Side-chain preferences in a minibinder against a RelE/ParE family toxin

A tyrosine projected from a helix in the middle of the binding site, with hydrophobic residues on one side and basic residues on the other. It belonged to a type II toxin-antitoxin system toxin of the RelE/ParE family, from Oscillospiraceae, the target of an 80-residue helical minibinder. All structures and binding outcomes described here were computed rather than measured.

Target sequence: MKYNVVFEQLAENDLTDIFEYICNKLHEPETAVRIYRSLKKDILSLETMPFRFALLEEKPYKSMGVRCIAIENYTAFYIPDNNTKTVHILRVLYNRRDWQAIL

Starting binder sequence: NEEEELKKFEEAEERFAELVSKFNSTKDEKEKEEILEEMEEILEEVEGLREVFEDSSSFLARILFKFAKKLVIYFSRELQ

That tyrosine, target Y36, met both of the binder's contacting helices. Binder helix 3 ran from the target strand carrying N4, V5 and F7, past L15, F19 and Y36, to C23, H27 and P29. Helix 1 lay alongside, against target E30, V33, Y36 and K40. Each candidate was made from, and compared with, the best design so far, termed the parent. All edits refer to binder positions.

The first candidate carried L71I, at a helix 3 leucine that packed against target C23 and P29. The edit was predicted to be beneficial and was carried forward. Isoleucine kept the same partners, so the gain may have come from a closer fit of its branched shape to this small nonpolar patch.

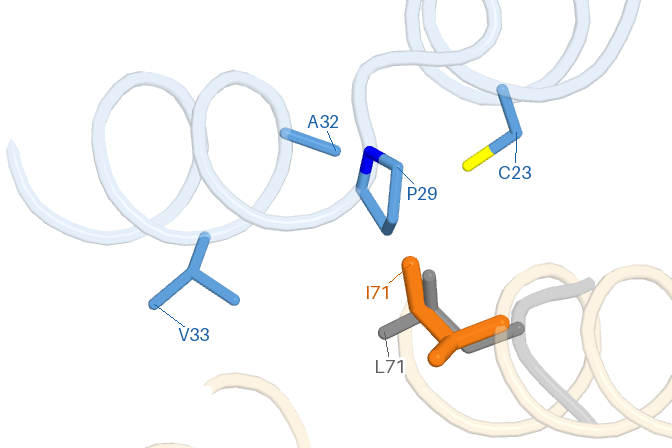
L71I beside target C23, P29, A32 and V33, with the old side chain in gray, the new one in orange and target residues in blue. Each close-up shows one of several predicted models, with close polar atoms joined by dashes; the description keeps to bonds found in a majority of the models.

L64F+I71W introduced aromatic rings into helix 3, where L64 had rested on target Y36 and I71 on C23 and P29. Predicted affinity was far lower. F64 still met Y36, while W71 extended its contacts to target H27, E28 and A32. The indole may have been too bulky for the site, although the two edits were not separated.

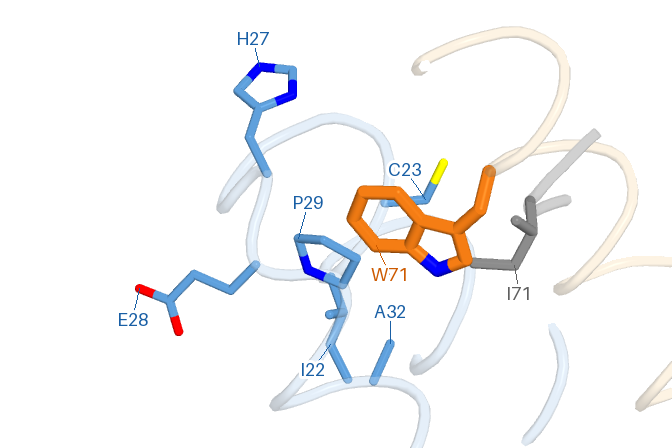
I71W with target I22, C23, H27, E28, P29 and A32.

L64Y changed only the leucine lying against target Y36. It was predicted to be neutral, and the parent was retained. Tyrosine kept that contact, while helix 3 gained packing on target F7 and E12 and helix 1 lost some on V33 and K40. Position 64 apparently had room for a ring, which cast suspicion on W71 in the preceding pair.

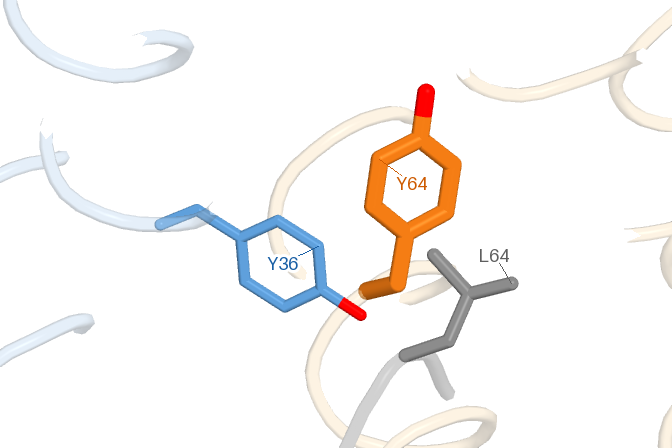
L64Y next to target Y36.

In helix 1, V20D replaced a valine that sat against target P29, E30 and V33. This candidate was predicted to bind far worse, and no reliable pose was obtained. Aspartate would have placed a negative charge against nonpolar side chains and close to target E30, probably combining a desolvation cost with repulsion.

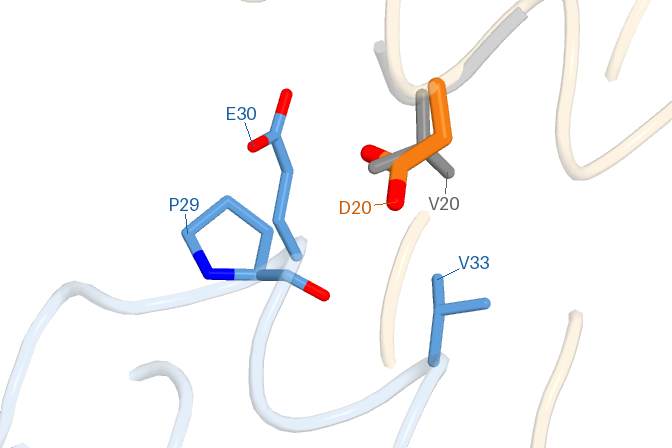
V20D, laid onto the parent's pose, with target P29, E30 and V33.

I63T altered the middle of helix 3, where the isoleucine contacted target L15, F19 and Y36. Computed binding went down. Threonine reached only Y36. Although it shares the β-branching of isoleucine, it is shorter and polar, and it probably left this hydrophobic hollow underfilled.

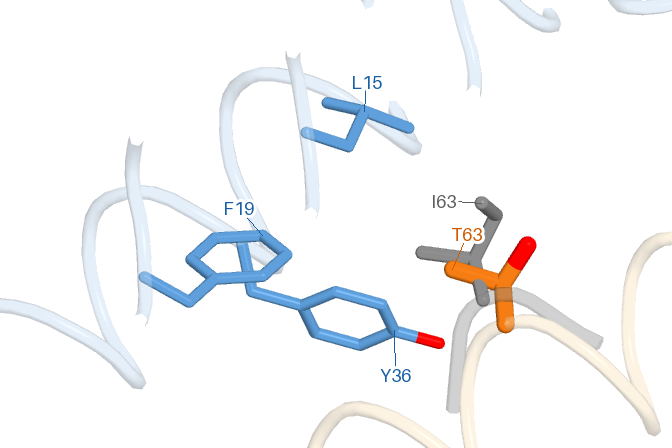
I63T among target L15, F19 and Y36.

Y74F+F75Y moved a hydroxyl between neighboring rings near the end of helix 3. Y74 had packed on target C23, H27 and P29 and hydrogen-bonded to H27, and F75 had lain against P29. The pair was predicted to be strongly deleterious. The binder shifted, and F74 lacked both the hydrogen bond and the C23 contact, while Y75 remained on P29. Loss of the bond to H27 was a plausible cause, but either edit could have contributed.

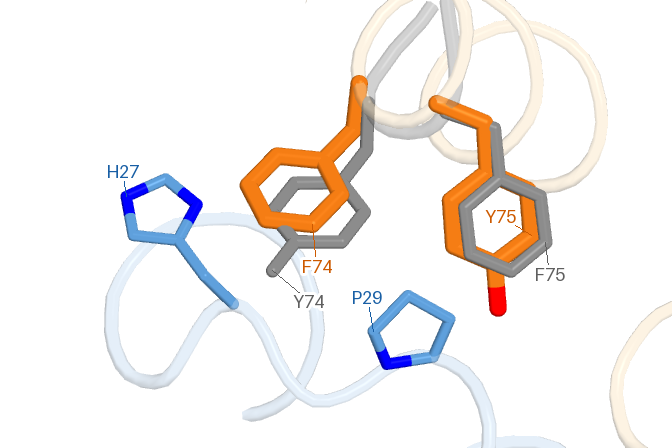
Y74F+F75Y with target H27 and P29, the old binder laid onto the new pose.

I71R put a long, charged side chain in place of the isoleucine on target C23 and P29. Predicted affinity fell sharply, and the candidate could not be placed on the target with confidence. A guanidinium group is costly to bury, and the results at this position together suggested a preference for a compact aliphatic residue.

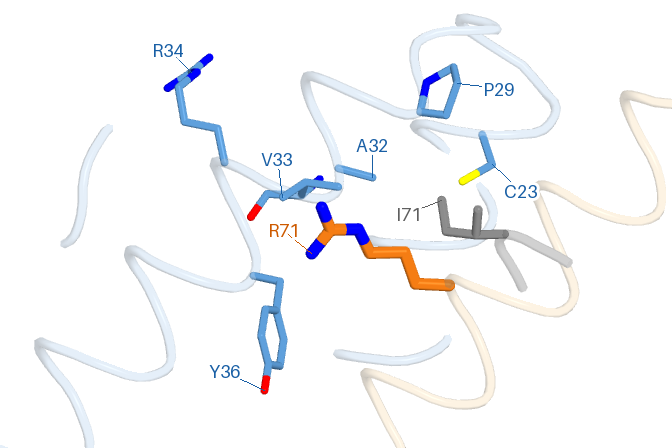
I71R, laid onto the parent's pose, with target C23, P29, A32, V33, R34 and Y36.

A17W+F59W added bulk to both helices. A17 had only grazed target V33 and R37, whereas F59 packed against F7, I43 and L44. The candidate was predicted to bind worse. W17 spread over target V33, Y36 and R37, and W59 contacted F7 and L44 and hydrogen-bonded to the V5 backbone. However, binder V20 came away from target P29 and E30, and binder E13 lost its packing on K40. The large rings may have displaced existing contacts, though neither could be blamed individually.

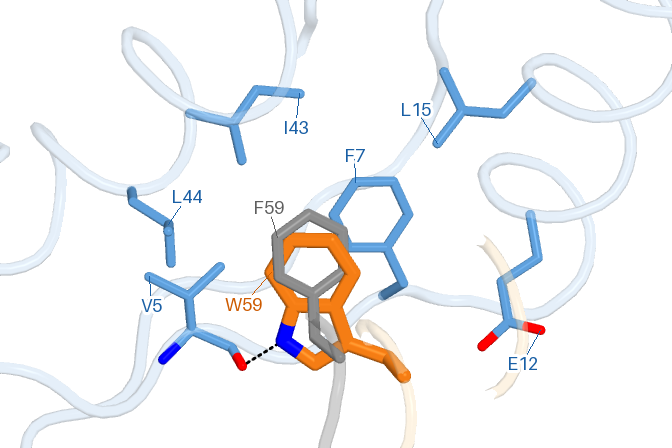
F59W with target V5, F7, E12, L15, I43 and L44.

With I63L, the isoleucine touching target L15, F19 and Y36 was exchanged for its isomer. The edit was predicted to be deleterious. Leucine kept L15 and F19 but met T16 instead of Y36, and the pose shifted. Taken with I63T, this suggested that the hollow required the shape of isoleucine as well as its hydrophobicity.

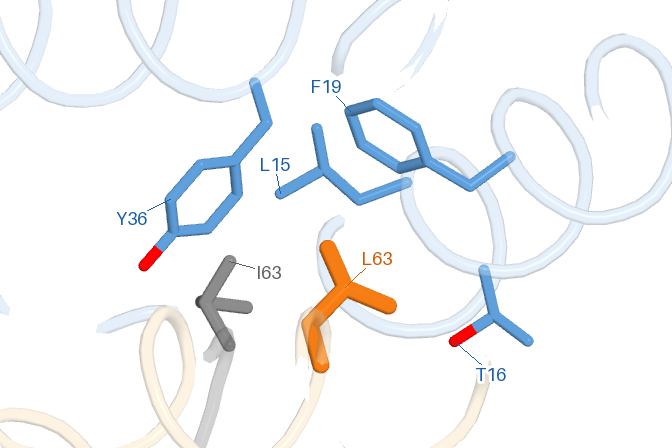
I63L among target L15, T16, F19 and Y36.

F75Y was then made alone, adding a hydroxyl to the ring on target P29. Predicted affinity was lower. Tyrosine stayed on P29, while distant contacts were lost, including a salt bridge from binder E14 to target R37. The local contacts did not explain the decline. It was smaller than that of Y74F+F75Y, implying that Y74F had added a cost of its own.

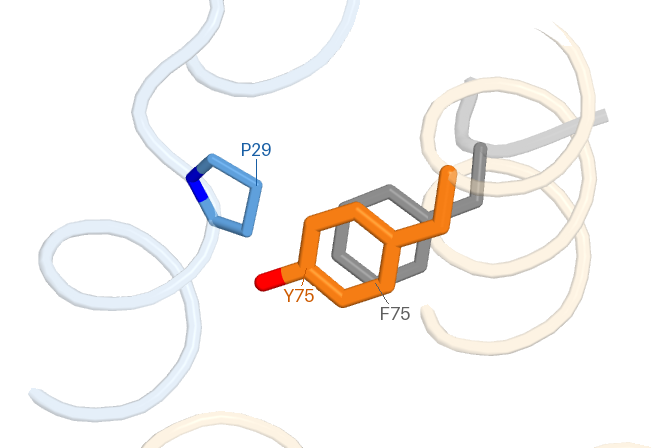
F75Y against target P29.

S56L replaced a serine near the start of helix 3 that hydrogen-bonded to target N4, E47 and the backbone of V5. Computed binding dropped steeply. Leucine packed against target V5, F7 and L44 but made none of those bonds, and binder F59 and I63 lost their contacts with target L44 and L15, respectively. A bulky nonpolar group probably both removed a polar anchor and disturbed the neighboring packing.

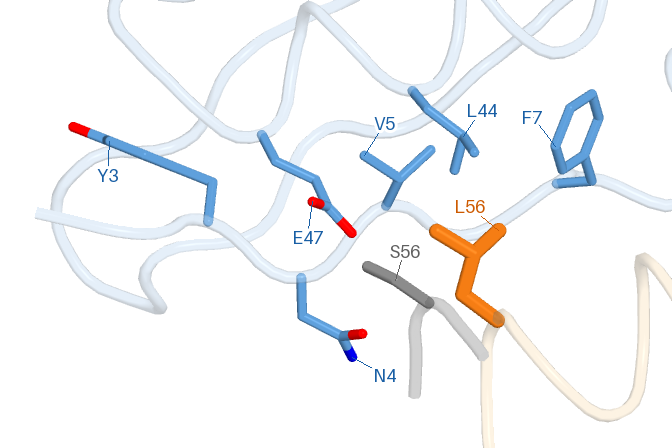
S56L with target Y3, N4, V5, F7, L44 and E47.

K70I removed a helix 3 lysine that lay against target E20 and formed a salt bridge with it. This candidate was predicted to bind better and became the parent. Isoleucine packed on target T16, F19, E20 and C23. An exposed salt bridge often contributes little because water competes for both charges, and covering the nonpolar surface around F19 and C23 was probably worth more.

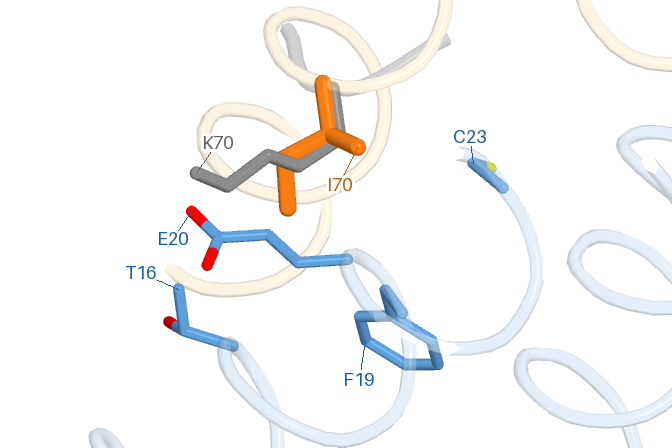
K70I against target T16, F19, E20 and C23.

S56P was introduced into this parent, in which the serine still hydrogen-bonded to target N4 and the V5 backbone. It was predicted to be strongly deleterious. Proline made no persistent contact, the binder moved, and binder L60 and K66 lost their interactions with target K40 and E12, respectively. Lacking both a hydroxyl and a backbone NH, proline presumably could not sustain the attachment to the strand that this parent used.

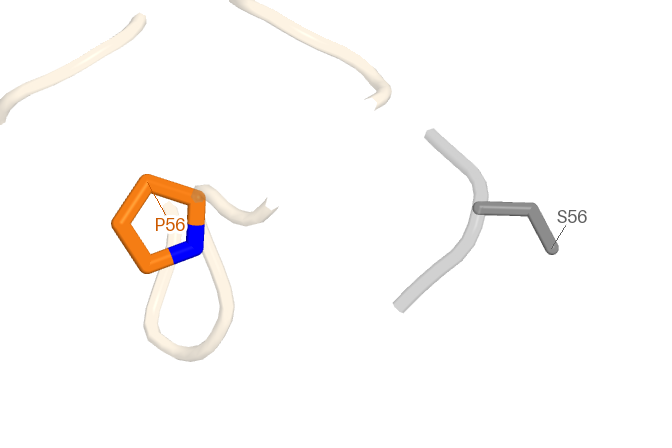
S56P, with the old binder laid onto the new pose and no target residue near enough to be drawn.

F9L+F67M replaced two phenylalanines. F9, in helix 1, had only brushed target Y36 and K40, while F67, in helix 3, packed against F19, A32, V33 and Y36. Computed binding went up, and both edits were carried forward. L9 had no lasting contact with the target, and M67 retained F19, V33 and Y36. Binder E13 gained a salt bridge to target R37 and binder I63 gained packing on F19, while S56 drew back from the strand. Flexible methionine may have let the helices settle more closely, but the credit could not be divided between the edits.

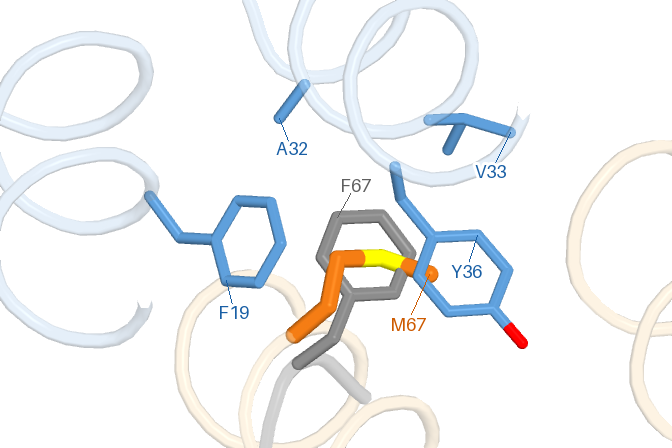
F67M among target F19, A32, V33 and Y36.

S56P was made again in the new parent, where the serine only skimmed target N4 and V5. This time the edit was predicted to be neutral, and it was not adopted. Proline rested against N4, with small gains and losses of contact elsewhere. The contrast with the earlier result suggested that serine mattered only while it was hydrogen-bonded to the strand.

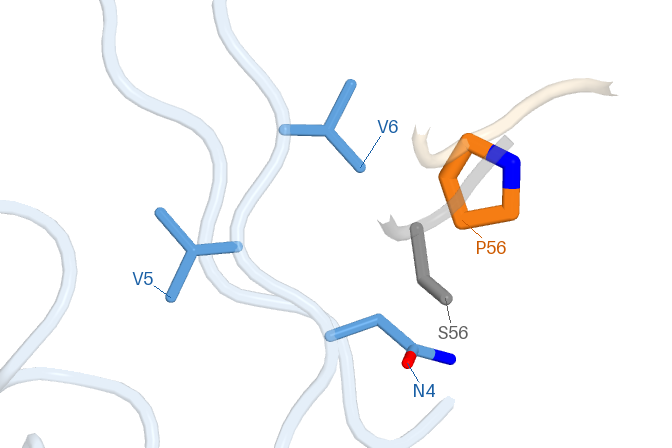
S56P beside target N4, V5 and V6.

E13K+K66S changed a charged residue on each helix. E13, in helix 1, had packed on and hydrogen-bonded to target Y36 and formed salt bridges with R37 and K40, whereas K66 made only glancing contact with E12 and T16. The candidate was predicted to bind far worse and yielded no dependable pose. Placing lysine opposite two basic residues was the likelier cause, although K66S was not tested separately.

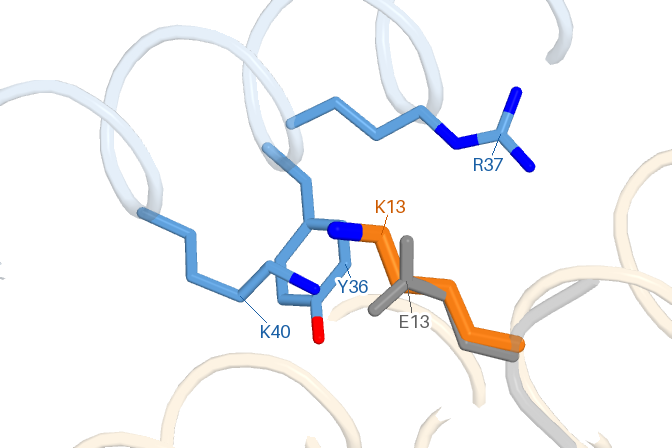
E13K, laid onto the parent's pose, with target Y36, R37 and K40.

D55G+M67L combined an edit at the start of helix 3, where the aspartate had no stable target contact, with one at the methionine on target F19, V33 and Y36. Computed binding was essentially unchanged, and the parent was kept. G55 lay just within reach of the strand, binder S56 recovered hydrogen bonds to target N4 and V5, and L67 added A32 to the partners of methionine. Position 67 seemed to accept either aliphatic side chain, unless the two edits had offset one another.

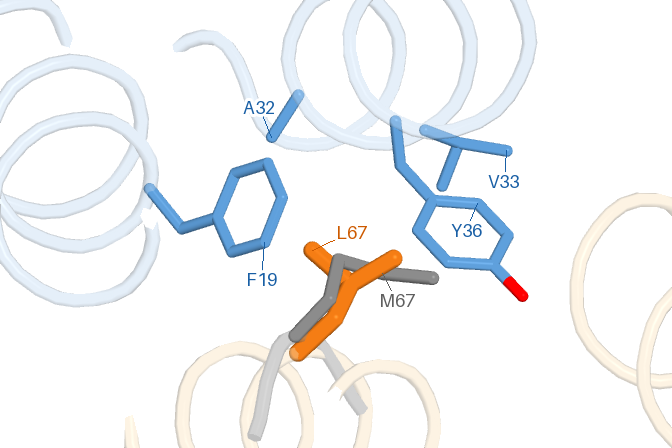
M67L among target F19, A32, V33 and Y36.

The best design overall was therefore F9L+F67M+K70I+L71I, which had a confidently modelled interface and was predicted to bind far better than the starting binder.

Final binder sequence: NEEEELKKLEEAEERFAELVSKFNSTKDEKEKEEILEEMEEILEEVEGLREVFEDSSSFLARILFKMAKIIVIYFSRELQ

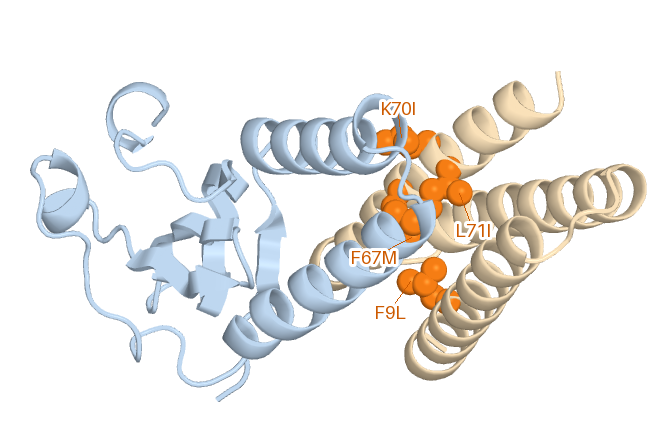
The final complex, with the target in pale blue, the binder in pale orange and side chains that differ from the start as orange spheres.

Overall, the predictions favored a well-fitted hydrophobic face on binder helix 3. They preferred isoleucine at 63 against target L15, F19 and Y36, at 70 against F19 and C23, and at 71 against C23 and P29. Methionine or leucine suited position 67 in the combinations tested, and position 64 accepted leucine or tyrosine. Binder F59 and L60 covered the region of target F7, K40 and L44, while at the other end the favored pair was Y74, hydrogen-bonded to target H27, and F75 on P29. On helix 1, the predictions supported a small nonpolar residue at 20 and an acidic one at 13, facing target Y36, R37 and K40.

The predictions disfavored charge at binder positions 20 and 71, a shorter or differently branched residue at 63, and a hydroxyl on the ring at 75. Lysine at 13, phenylalanine at 74 and tryptophan at 17, 59 or 71 also appeared best avoided, though each was seen only in a paired edit. Serine at 56 was worth preserving wherever it bonded to the target strand. Across the site, computed binding depended more on the shape and polarity of a side chain than on how much of the target it touched.